Side-chain substitutions in a nanobody directed at a VOC family protein

The site on this actinomycete VOC family protein posed a problem of mixed chemistry. Acidic and basic side chains lay among hydrophobic ones across helices, strands and loops, so a binder had to bury nonpolar surface without stranding a charge. All structures and effects on binding described here were computed, and are informed guesses rather than measurements.

Target sequence: MARLHDIVIDCARPAVTARFWAAALDGYAVAPYDDAELARLRALGIAGPEDDPTVLVEPRGVGPRLWCRLVPEPKRTRNRLHLDLVSPAPP

Starting nanobody sequence: QVQLVESGGGLAKPGGSLRLSCVATGTGFRILLQGWYRQAPGKDRELVAEINVYGKTNYADSVKGRFTISRDDAKNAVYLQMSDLKSEDTAVYYCNILVETIYSRTMVEDDYWGQGTRVTVSS

This is the structural model for those sequences.
Amino acid sequence: MARLHDIVIDCARPAVTARFWAAALDGYAVAPYDDAELARLRALGIAGPEDDPTVLVEPRGVGPRLWCRLVPEPKRTRNRLHLDLVSPAPP
Amino acid sequence: QVQLVESGGGLAKPGGSLRLSCVATGTGFRILLQGWYRQAPGKDRELVAEINVYGKTNYADSVKGRFTISRDDAKNAVYLQMSDLKSEDTAVYYCNILVETIYSRTMVEDDYWGQGTRVTVSS
């Protein structure tokens, strides 16, 4: 049986959407930006965390990670939610 | 898996123009950064121009005001409009993209390169 590992949320403003979900979901927070994450943004030409095209919202405990991901298209017939699954039974 | 198809190179005279195109095909990826590099014989590969997911551009000083990078998100394509060409622009031009998959935060290190397209500027 698969386990839910990641949820991908497509959105127009990832940092804003991430803060919404971190506030809405008990036990979740926007992942902190350490030096490695800031270097990743610089390599992409991104001024800072507010413009990160892919923002992580992570649980303090057990639970799926949420990724808020920039979509280039403003309107949608597409799903704005994607699910990633992992096997719960490691070898 | 991502594959890049480059086109638009060739021979030009000084002061002339060429337009390079690079189309990314495949599934399961999203482009975060696209660009053009060039390599002249005996020299290191150098950045020419790049454009990020927000449309912010960065140009080498040697091409500012003469080259323009642009993208077409519907086609997963990036273009380099080269104007006022000079003999020193002679090189093999390589398309480069940095991609993200649904699963990975390390996409800045997962770049794909085209095969290269030759640009020759001579009288």

Residues were numbered sequentially along each chain, without an antibody numbering scheme. Every substitution was made in the binder, and each variant was built on and compared with the best design so far, termed the reference.

In the starting binder, Arg30 of CDR1 hydrogen-bonded to target Thr54 and the backbone of target Pro53 and Leu70, while Leu32 and Leu33 rested on target Leu44. Asn52, Val53 and Tyr54 of CDR2 engaged the target's loops and Leu70. In CDR3, Glu100 hydrogen-bonded to target Thr54 and Ile102 lay against target Val8.

Valine in place of Glu100 and glycine in place of Arg105, both in CDR3, were predicted to weaken binding greatly. No reliable complex emerged. Valine could not supply the hydrogen bond to target Thr54, a plausible cause, although Arg105, which had no stable contact, changed too.

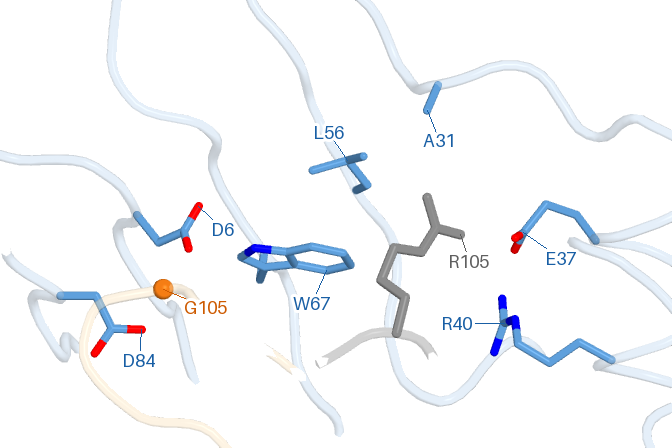
Glycine in place of Arg105, overlaid on the reference pose near target Asp6 and Trp67, with the old side chain gray, the new residue orange and target residues blue. Throughout, dashed lines are the polar contacts of just the one model drawn; the text goes by what most predictions agree on, which may be fewer bonds.

Another variant paired glycine in place of Arg105 with threonine in place of Val108. Relative to the reference, predicted affinity was sharply lowered, and the placement became uncertain. Neither original residue had held the target steadily, so the contacts did not explain the loss.

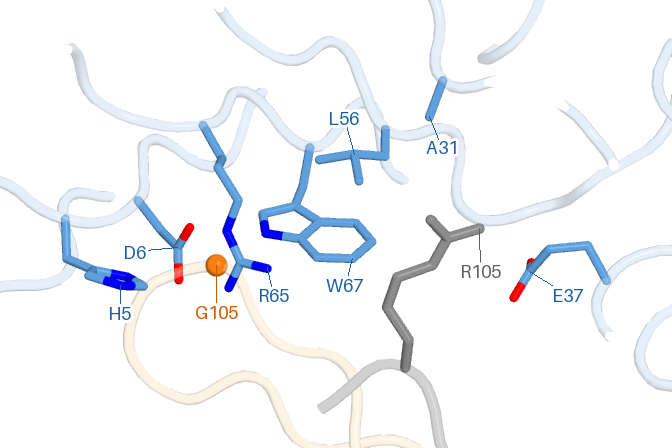
Glycine in place of Arg105, overlaid on the reference pose near target His5, Asp6 and Arg65.

Histidine in place of Arg105 with phenylalanine in place of Val108 probably impaired binding severely, the prediction again yielding no dependable pose. With no steady contact to lose, an effect on the shape of CDR3 was one possibility.

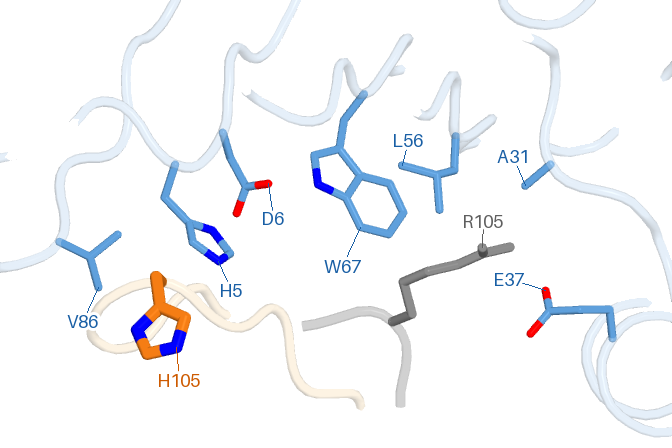
Histidine in place of Arg105, overlaid on the reference pose near target His5, Asp6 and Trp67.

With leucine in place of Val53, isoleucine in place of Thr57, serine in place of Tyr103 and glycine in place of Arg105, predicted affinity stood far below that of the reference. Val53 had packed against target Pro53 and Leu70, Tyr103 had grazed target Asp84, and the others had no stable partner. The variant could not be placed reliably, and no single cause could be assigned.

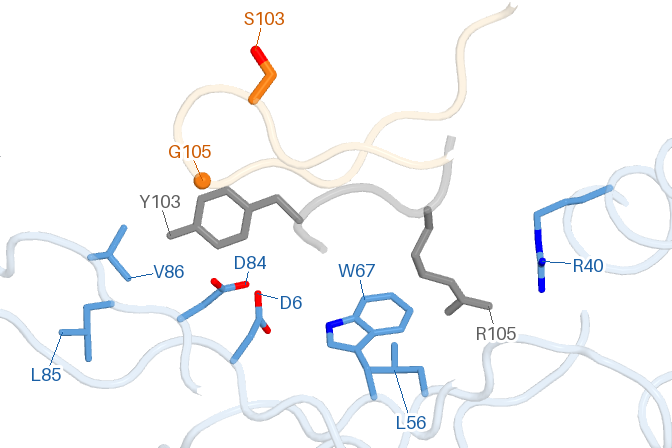
Glycine in place of Arg105 and serine in place of Tyr103, overlaid on the reference pose near target Asp6, Trp67 and Asp84.

Arginine in place of Tyr54 in CDR2, with lysine in place of Arg105, was predicted to leave binding about as it was. Arg54 reproduced the tyrosine's packing against target Ile46, Asp51 and Leu70 and its hydrogen bond to the Asp51 backbone, suggesting that a long side chain could stand in for the ring. Lys105 found no steady partner, and binder Val53 lost contact with target Leu70.

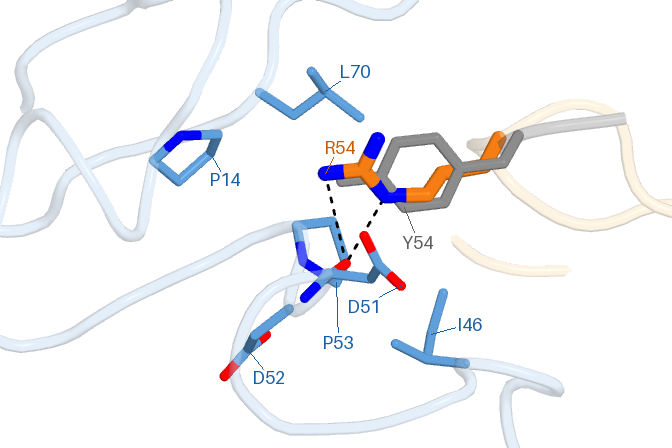
Arginine in place of Tyr54, with target Ile46, Asp51 and Leu70.

Isoleucine in place of Val53 was then combined with arginine in place of Met107. Predicted affinity was raised, and this variant became the reference. Where methionine had made no stable contact, Arg107 formed a salt bridge with target Glu37, hydrogen-bonded to the target Thr54 backbone and lay against target Trp67 and Arg40, despite the latter's like charge. Binder Ile102 also gained target Trp67, whereas Ile53 kept target Pro53 but not Leu70. Arginine, with its long stem and charged tip, was the likelier contributor, though it was not tested alone.

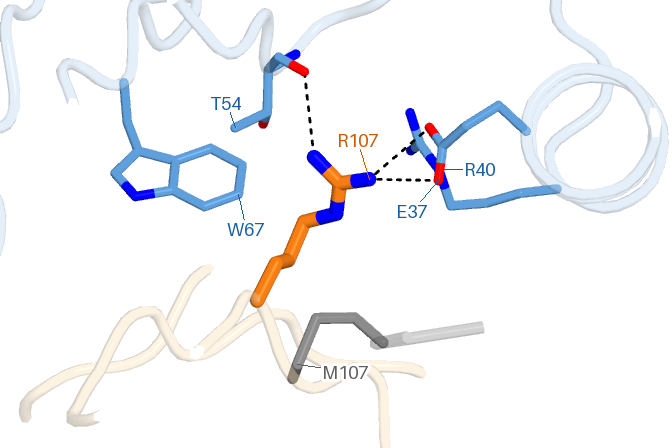
Arginine in place of Met107, with the earlier binder overlaid on the new pose, beside target Glu37, Arg40, Thr54 and Trp67.

In CDR1, lysine in place of Arg30 with tyrosine in place of Leu33 was predicted to impair binding severely, leaving no credible pose. Arg30 had packed against target Arg69 and hydrogen-bonded to the target Leu70 backbone, while Leu33 had brushed target Ala43 and Leu44. A bulky ring may have fitted poorly beside that helix, but the two effects were not separable.

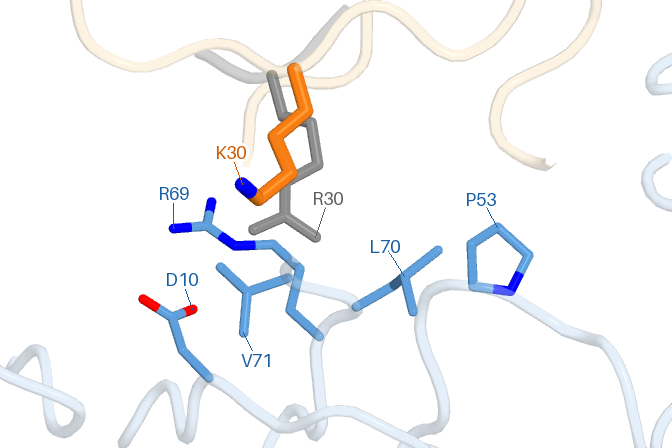
Lysine in place of Arg30, with target Pro53, Arg69 and Leu70.

Predicted affinity after arginine in place of Ser104 and glutamate in place of Thr106 stood level with that of the reference. Old and new residues alike only skimmed the target's strands, around His5 and Trp67. Binder Arg105 came to rest on target Arg65, where like charge may have offset the added packing.

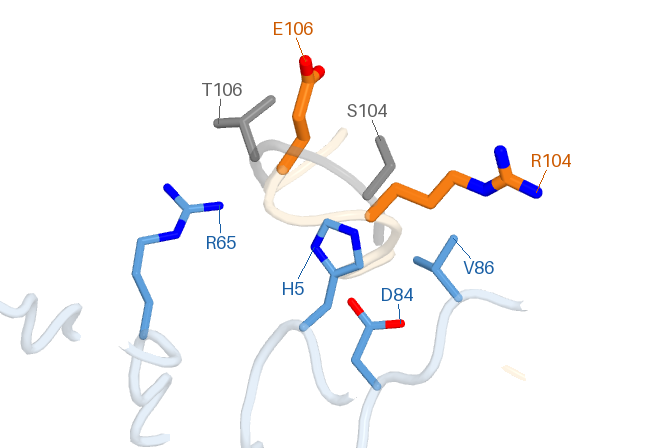
Arginine in place of Ser104 and glutamate in place of Thr106, with target His5, Arg65 and Asp84.

Aspartate in place of Leu33 and leucine in place of Arg107 were predicted to weaken binding greatly, and no trustworthy complex formed. Leucine could not preserve the salt bridge to target Glu37, and aspartate put a charge where Leu33 had brushed the nonpolar target Leu44. Either could have been responsible.

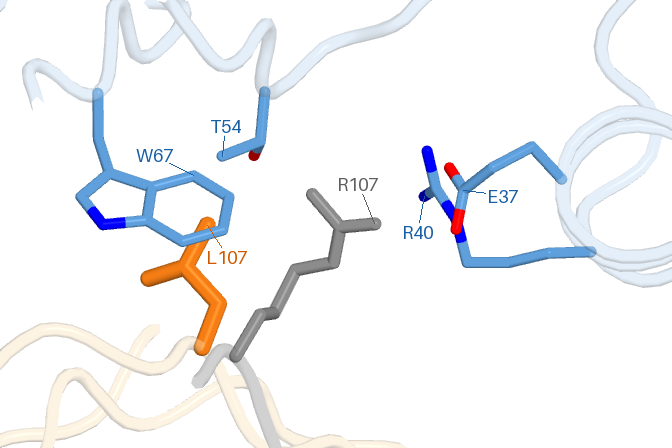
Leucine in place of Arg107, overlaid on the reference pose near target Glu37, Arg40 and Trp67.

A further variant carried lysine in place of Tyr54, threonine in place of Glu100, and tyrosine in place of both Thr106 and Glu109. Modelled affinity was sharply lowered, with no settled pose. The substitutions put at risk Tyr54's packing, Glu100's hydrogen bond to target Thr54 and a salt bridge that Glu109 made with target Arg40 in the reference, so the cause remained ambiguous.

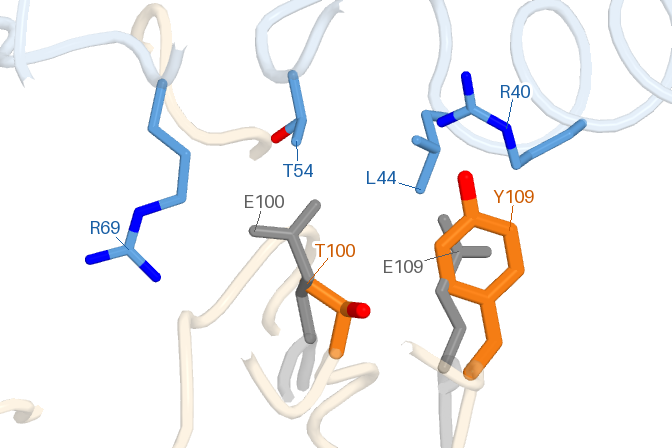
Tyrosine in place of Glu109 and threonine in place of Glu100, overlaid on the reference pose near target Arg40 and Thr54.

Glycine in place of Arg105 with tyrosine in place of Glu109 improved predicted binding, and both were carried forward. Backbone hydrogen bonding at position 105, previously to target Arg65 alone, extended to target His5 and Asp6. Tyr109 gave up the salt bridge but still packed against target Arg40. Binder Ile102 regained target Val8, and Arg107 added a salt bridge to target Asp52. Glycine may have let the loop settle closer to the strands. Its earlier failures had involved other accompanying substitutions and a binder lacking Arg107.

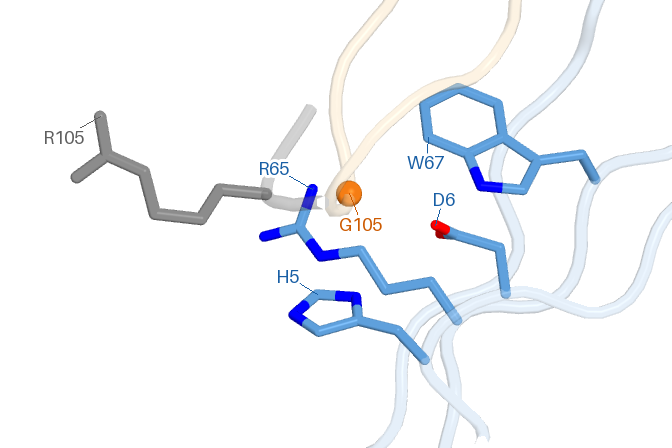
Glycine in place of Arg105, with target His5, Asp6, Arg65 and Trp67.

With leucine in place of Asn52, threonine in place of Ser104, aspartate in place of Arg107 and arginine in place of Tyr109, predicted affinity fell far below that of the reference, and the pose was unresolved. Aspartate would face the acidic target Glu37 and Asp52, and arginine the basic target Arg40. Leucine also lacked the amide with which binder Asn52 could bond to the backbone of target Leu44 and Gly45. Any of these could have contributed.

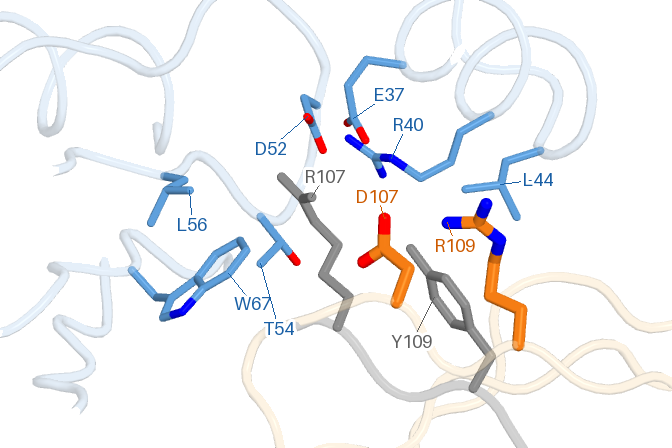
Aspartate in place of Arg107 and arginine in place of Tyr109, with target Glu37, Arg40 and Asp52.

Isoleucine in place of Arg30 and glutamate in place of Thr106 were predicted to weaken binding. Ile30 still packed against target Arg69, now without charge repulsion, but forfeited the hydrogen bonds to target Pro53, Thr54 and Leu70. Glu106 remained peripheral. Binder Ile102, Gly105 and Tyr109 lost contacts with target Asp6, His5 and Arg40, respectively, so the cost may have lain partly in a looser CDR3.

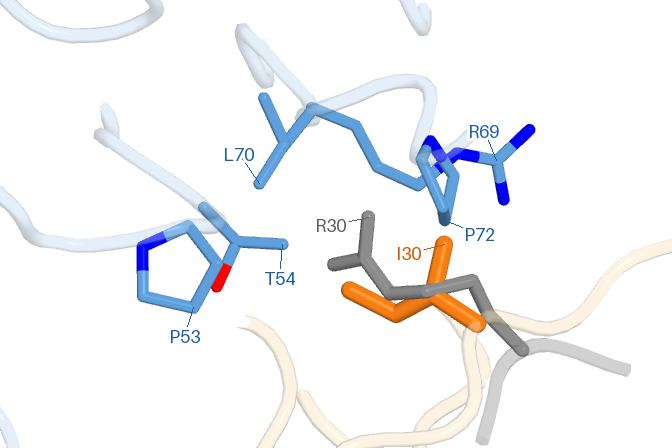
Isoleucine in place of Arg30, with target Pro53, Thr54, Arg69 and Leu70.

Isoleucine in place of Leu98 was then paired with valine in place of Glu100. Computed affinity was greatly lowered, and the binder could not be placed with confidence. Leu98 had only grazed target Leu44, making the loss of Glu100's hydrogen bond to target Thr54 the more evident explanation.

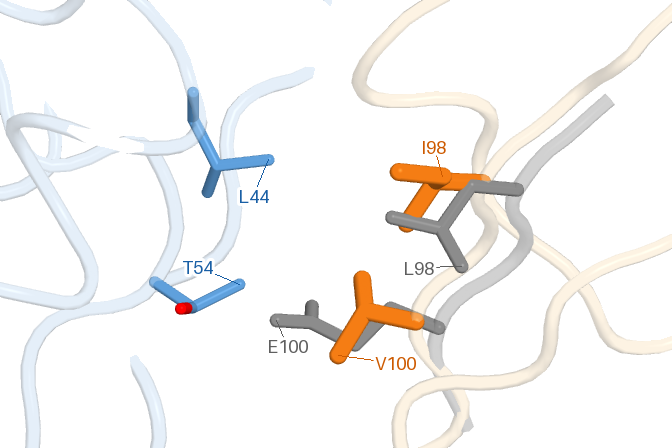
Valine in place of Glu100 and isoleucine in place of Leu98, with target Leu44 and Thr54.

Glycine in place of Gln34 with isoleucine in place of Leu98 impaired predicted binding. Neither new residue touched the target steadily, yet binder Ile102 lost target Asp6 and Val8, and Arg107 lost its salt bridge to target Asp52. The replaced residues may have supported CDR3 from within the binder.

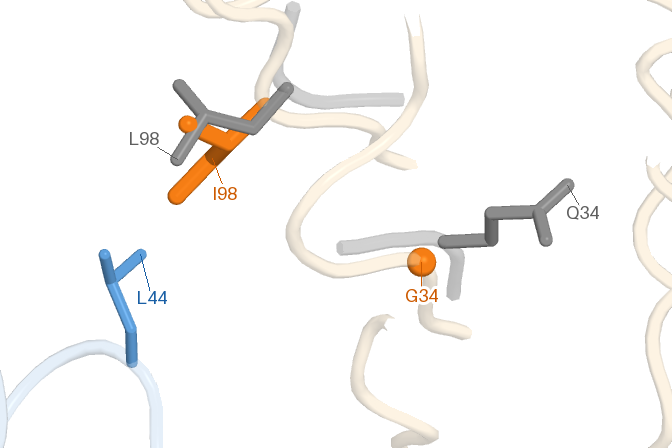
Isoleucine in place of Leu98 and glycine in place of Gln34, with target Leu44.

Predicted affinity after serine in place of Tyr103 and glutamate in place of Thr106 roughly matched that of the reference. Position 103 still only brushed target Asp6, now along with Asp84, and position 106 still skimmed target Trp67, consistent with neither side chain bearing much of the interface.

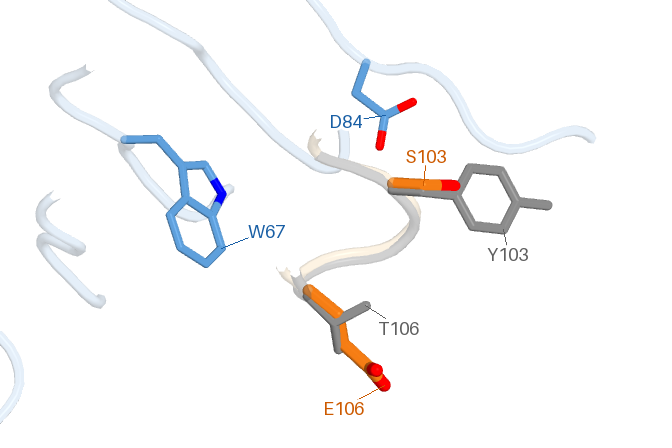
Serine in place of Tyr103 and glutamate in place of Thr106, with target Trp67 and Asp84.

Phenylalanine in place of Thr106 and histidine in place of Arg107 were predicted to weaken binding greatly. Phe106 grazed target Arg65 instead of Trp67. His107 kept the packing against target Trp67 but lost the salt bridges to target Glu37 and Asp52 and the hydrogen bond to the Thr54 backbone. Shorter and mostly neutral, histidine appeared unable to do arginine's work.

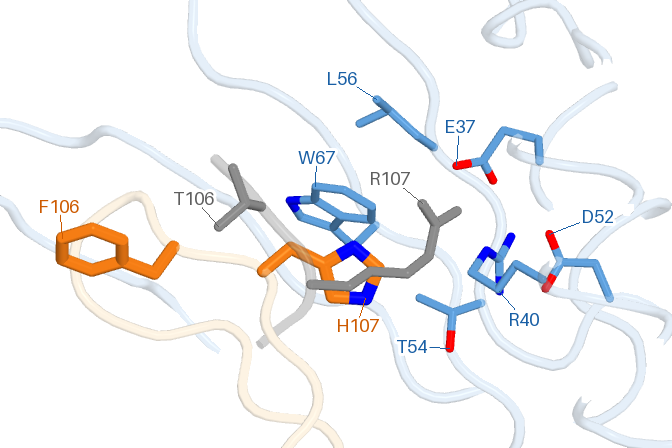
Histidine in place of Arg107 and phenylalanine in place of Thr106, with target Glu37, Asp52 and Trp67.

Another variant had isoleucine in place of Leu32 and proline in place of Ile53. Predicted affinity was neither appreciably raised nor lowered. Ile32 kept target Leu44 and added target Pro53, while the binder's new proline only brushed target Leu70, where isoleucine had packed against both Pro53 and Leu70. The gain and loss may have cancelled.

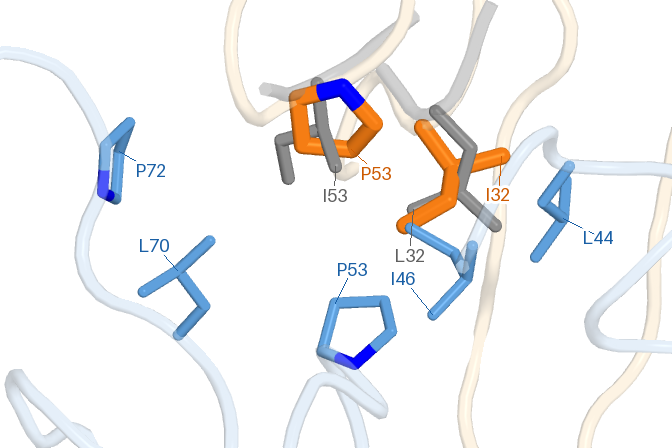
Proline in place of Ile53 and isoleucine in place of Leu32, with target Leu44, Pro53 and Leu70.

Isoleucine in place of Arg30, arginine in place of Gly55, threonine in place of Val99 and serine in place of Tyr103 together improved predicted binding and were retained. Ile30 again packed against target Arg69 without arginine's hydrogen bonds or like charge. Positions 55 and 99 made no stable contact before or after, Ser103 remained marginal, and Tyr109 left target Arg40. Relief of repulsion may have helped, but Ile30 had also appeared in a variant predicted to be weaker, and the contacts did not explain the gain.

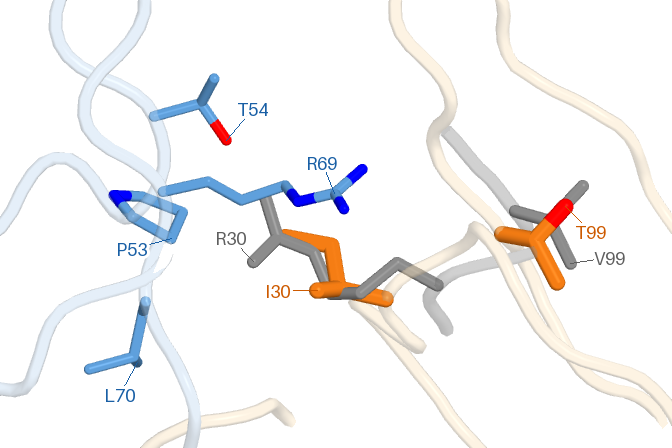
Isoleucine in place of Arg30 and threonine in place of Val99, with target Pro53, Thr54, Arg69 and Leu70.

This variant was the best overall, with predicted binding far above that of the starting nanobody and a moderately confident interface.

Final sequence: QVQLVESGGGLAKPGGSLRLSCVATGTGFIILLQGWYRQAPGKDRELVAEINIYRKTNYADSVKGRFTISRDDAKNAVYLQMSDLKSEDTAVYYCNILTETISSGTRVYDDYWGQGTRVTVSS

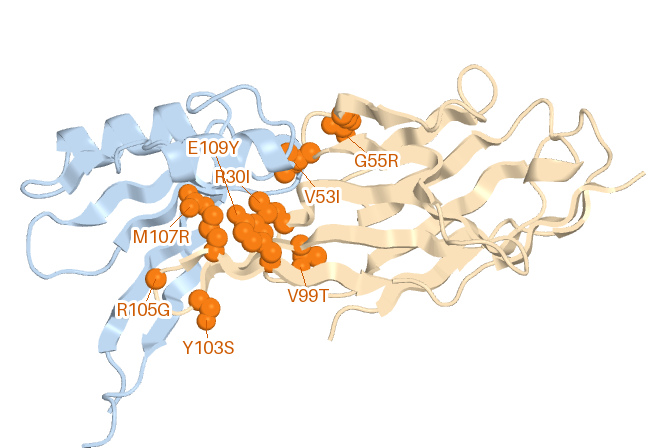
The final complex, with the target pale blue, the binder pale orange and side chains differing from the start shown as orange spheres.

The predictions favored a long, positively charged side chain at binder position 107, spanning target Trp67 and reaching Glu37 and Asp52, and a hydrogen-bonding glutamate at 100 against target Thr54. Every variant that replaced Arg107 or Glu100 fared far worse, though always alongside other changes. Once Arg107 was present, glycine suited position 105, where the backbone bonded to target His5, Asp6 and Arg65. Nonpolar residues at 32, 53 and 102 covered target Leu44, Pro53, Leu70, Val8 and Trp67. Asn52 bonded to the backbone of target Leu44 and Gly45, while position 54 accommodated tyrosine or arginine against target Ile46, Asp51 and Leu70. Positions 103, 104 and 106 tolerated some polar replacements, and the value of isoleucine at 30 depended on context. The predictions argued against shortening or reversing the charge at 107, removing the carboxylate at 100 and, less directly, disturbing Leu33, Gln34 or Leu98.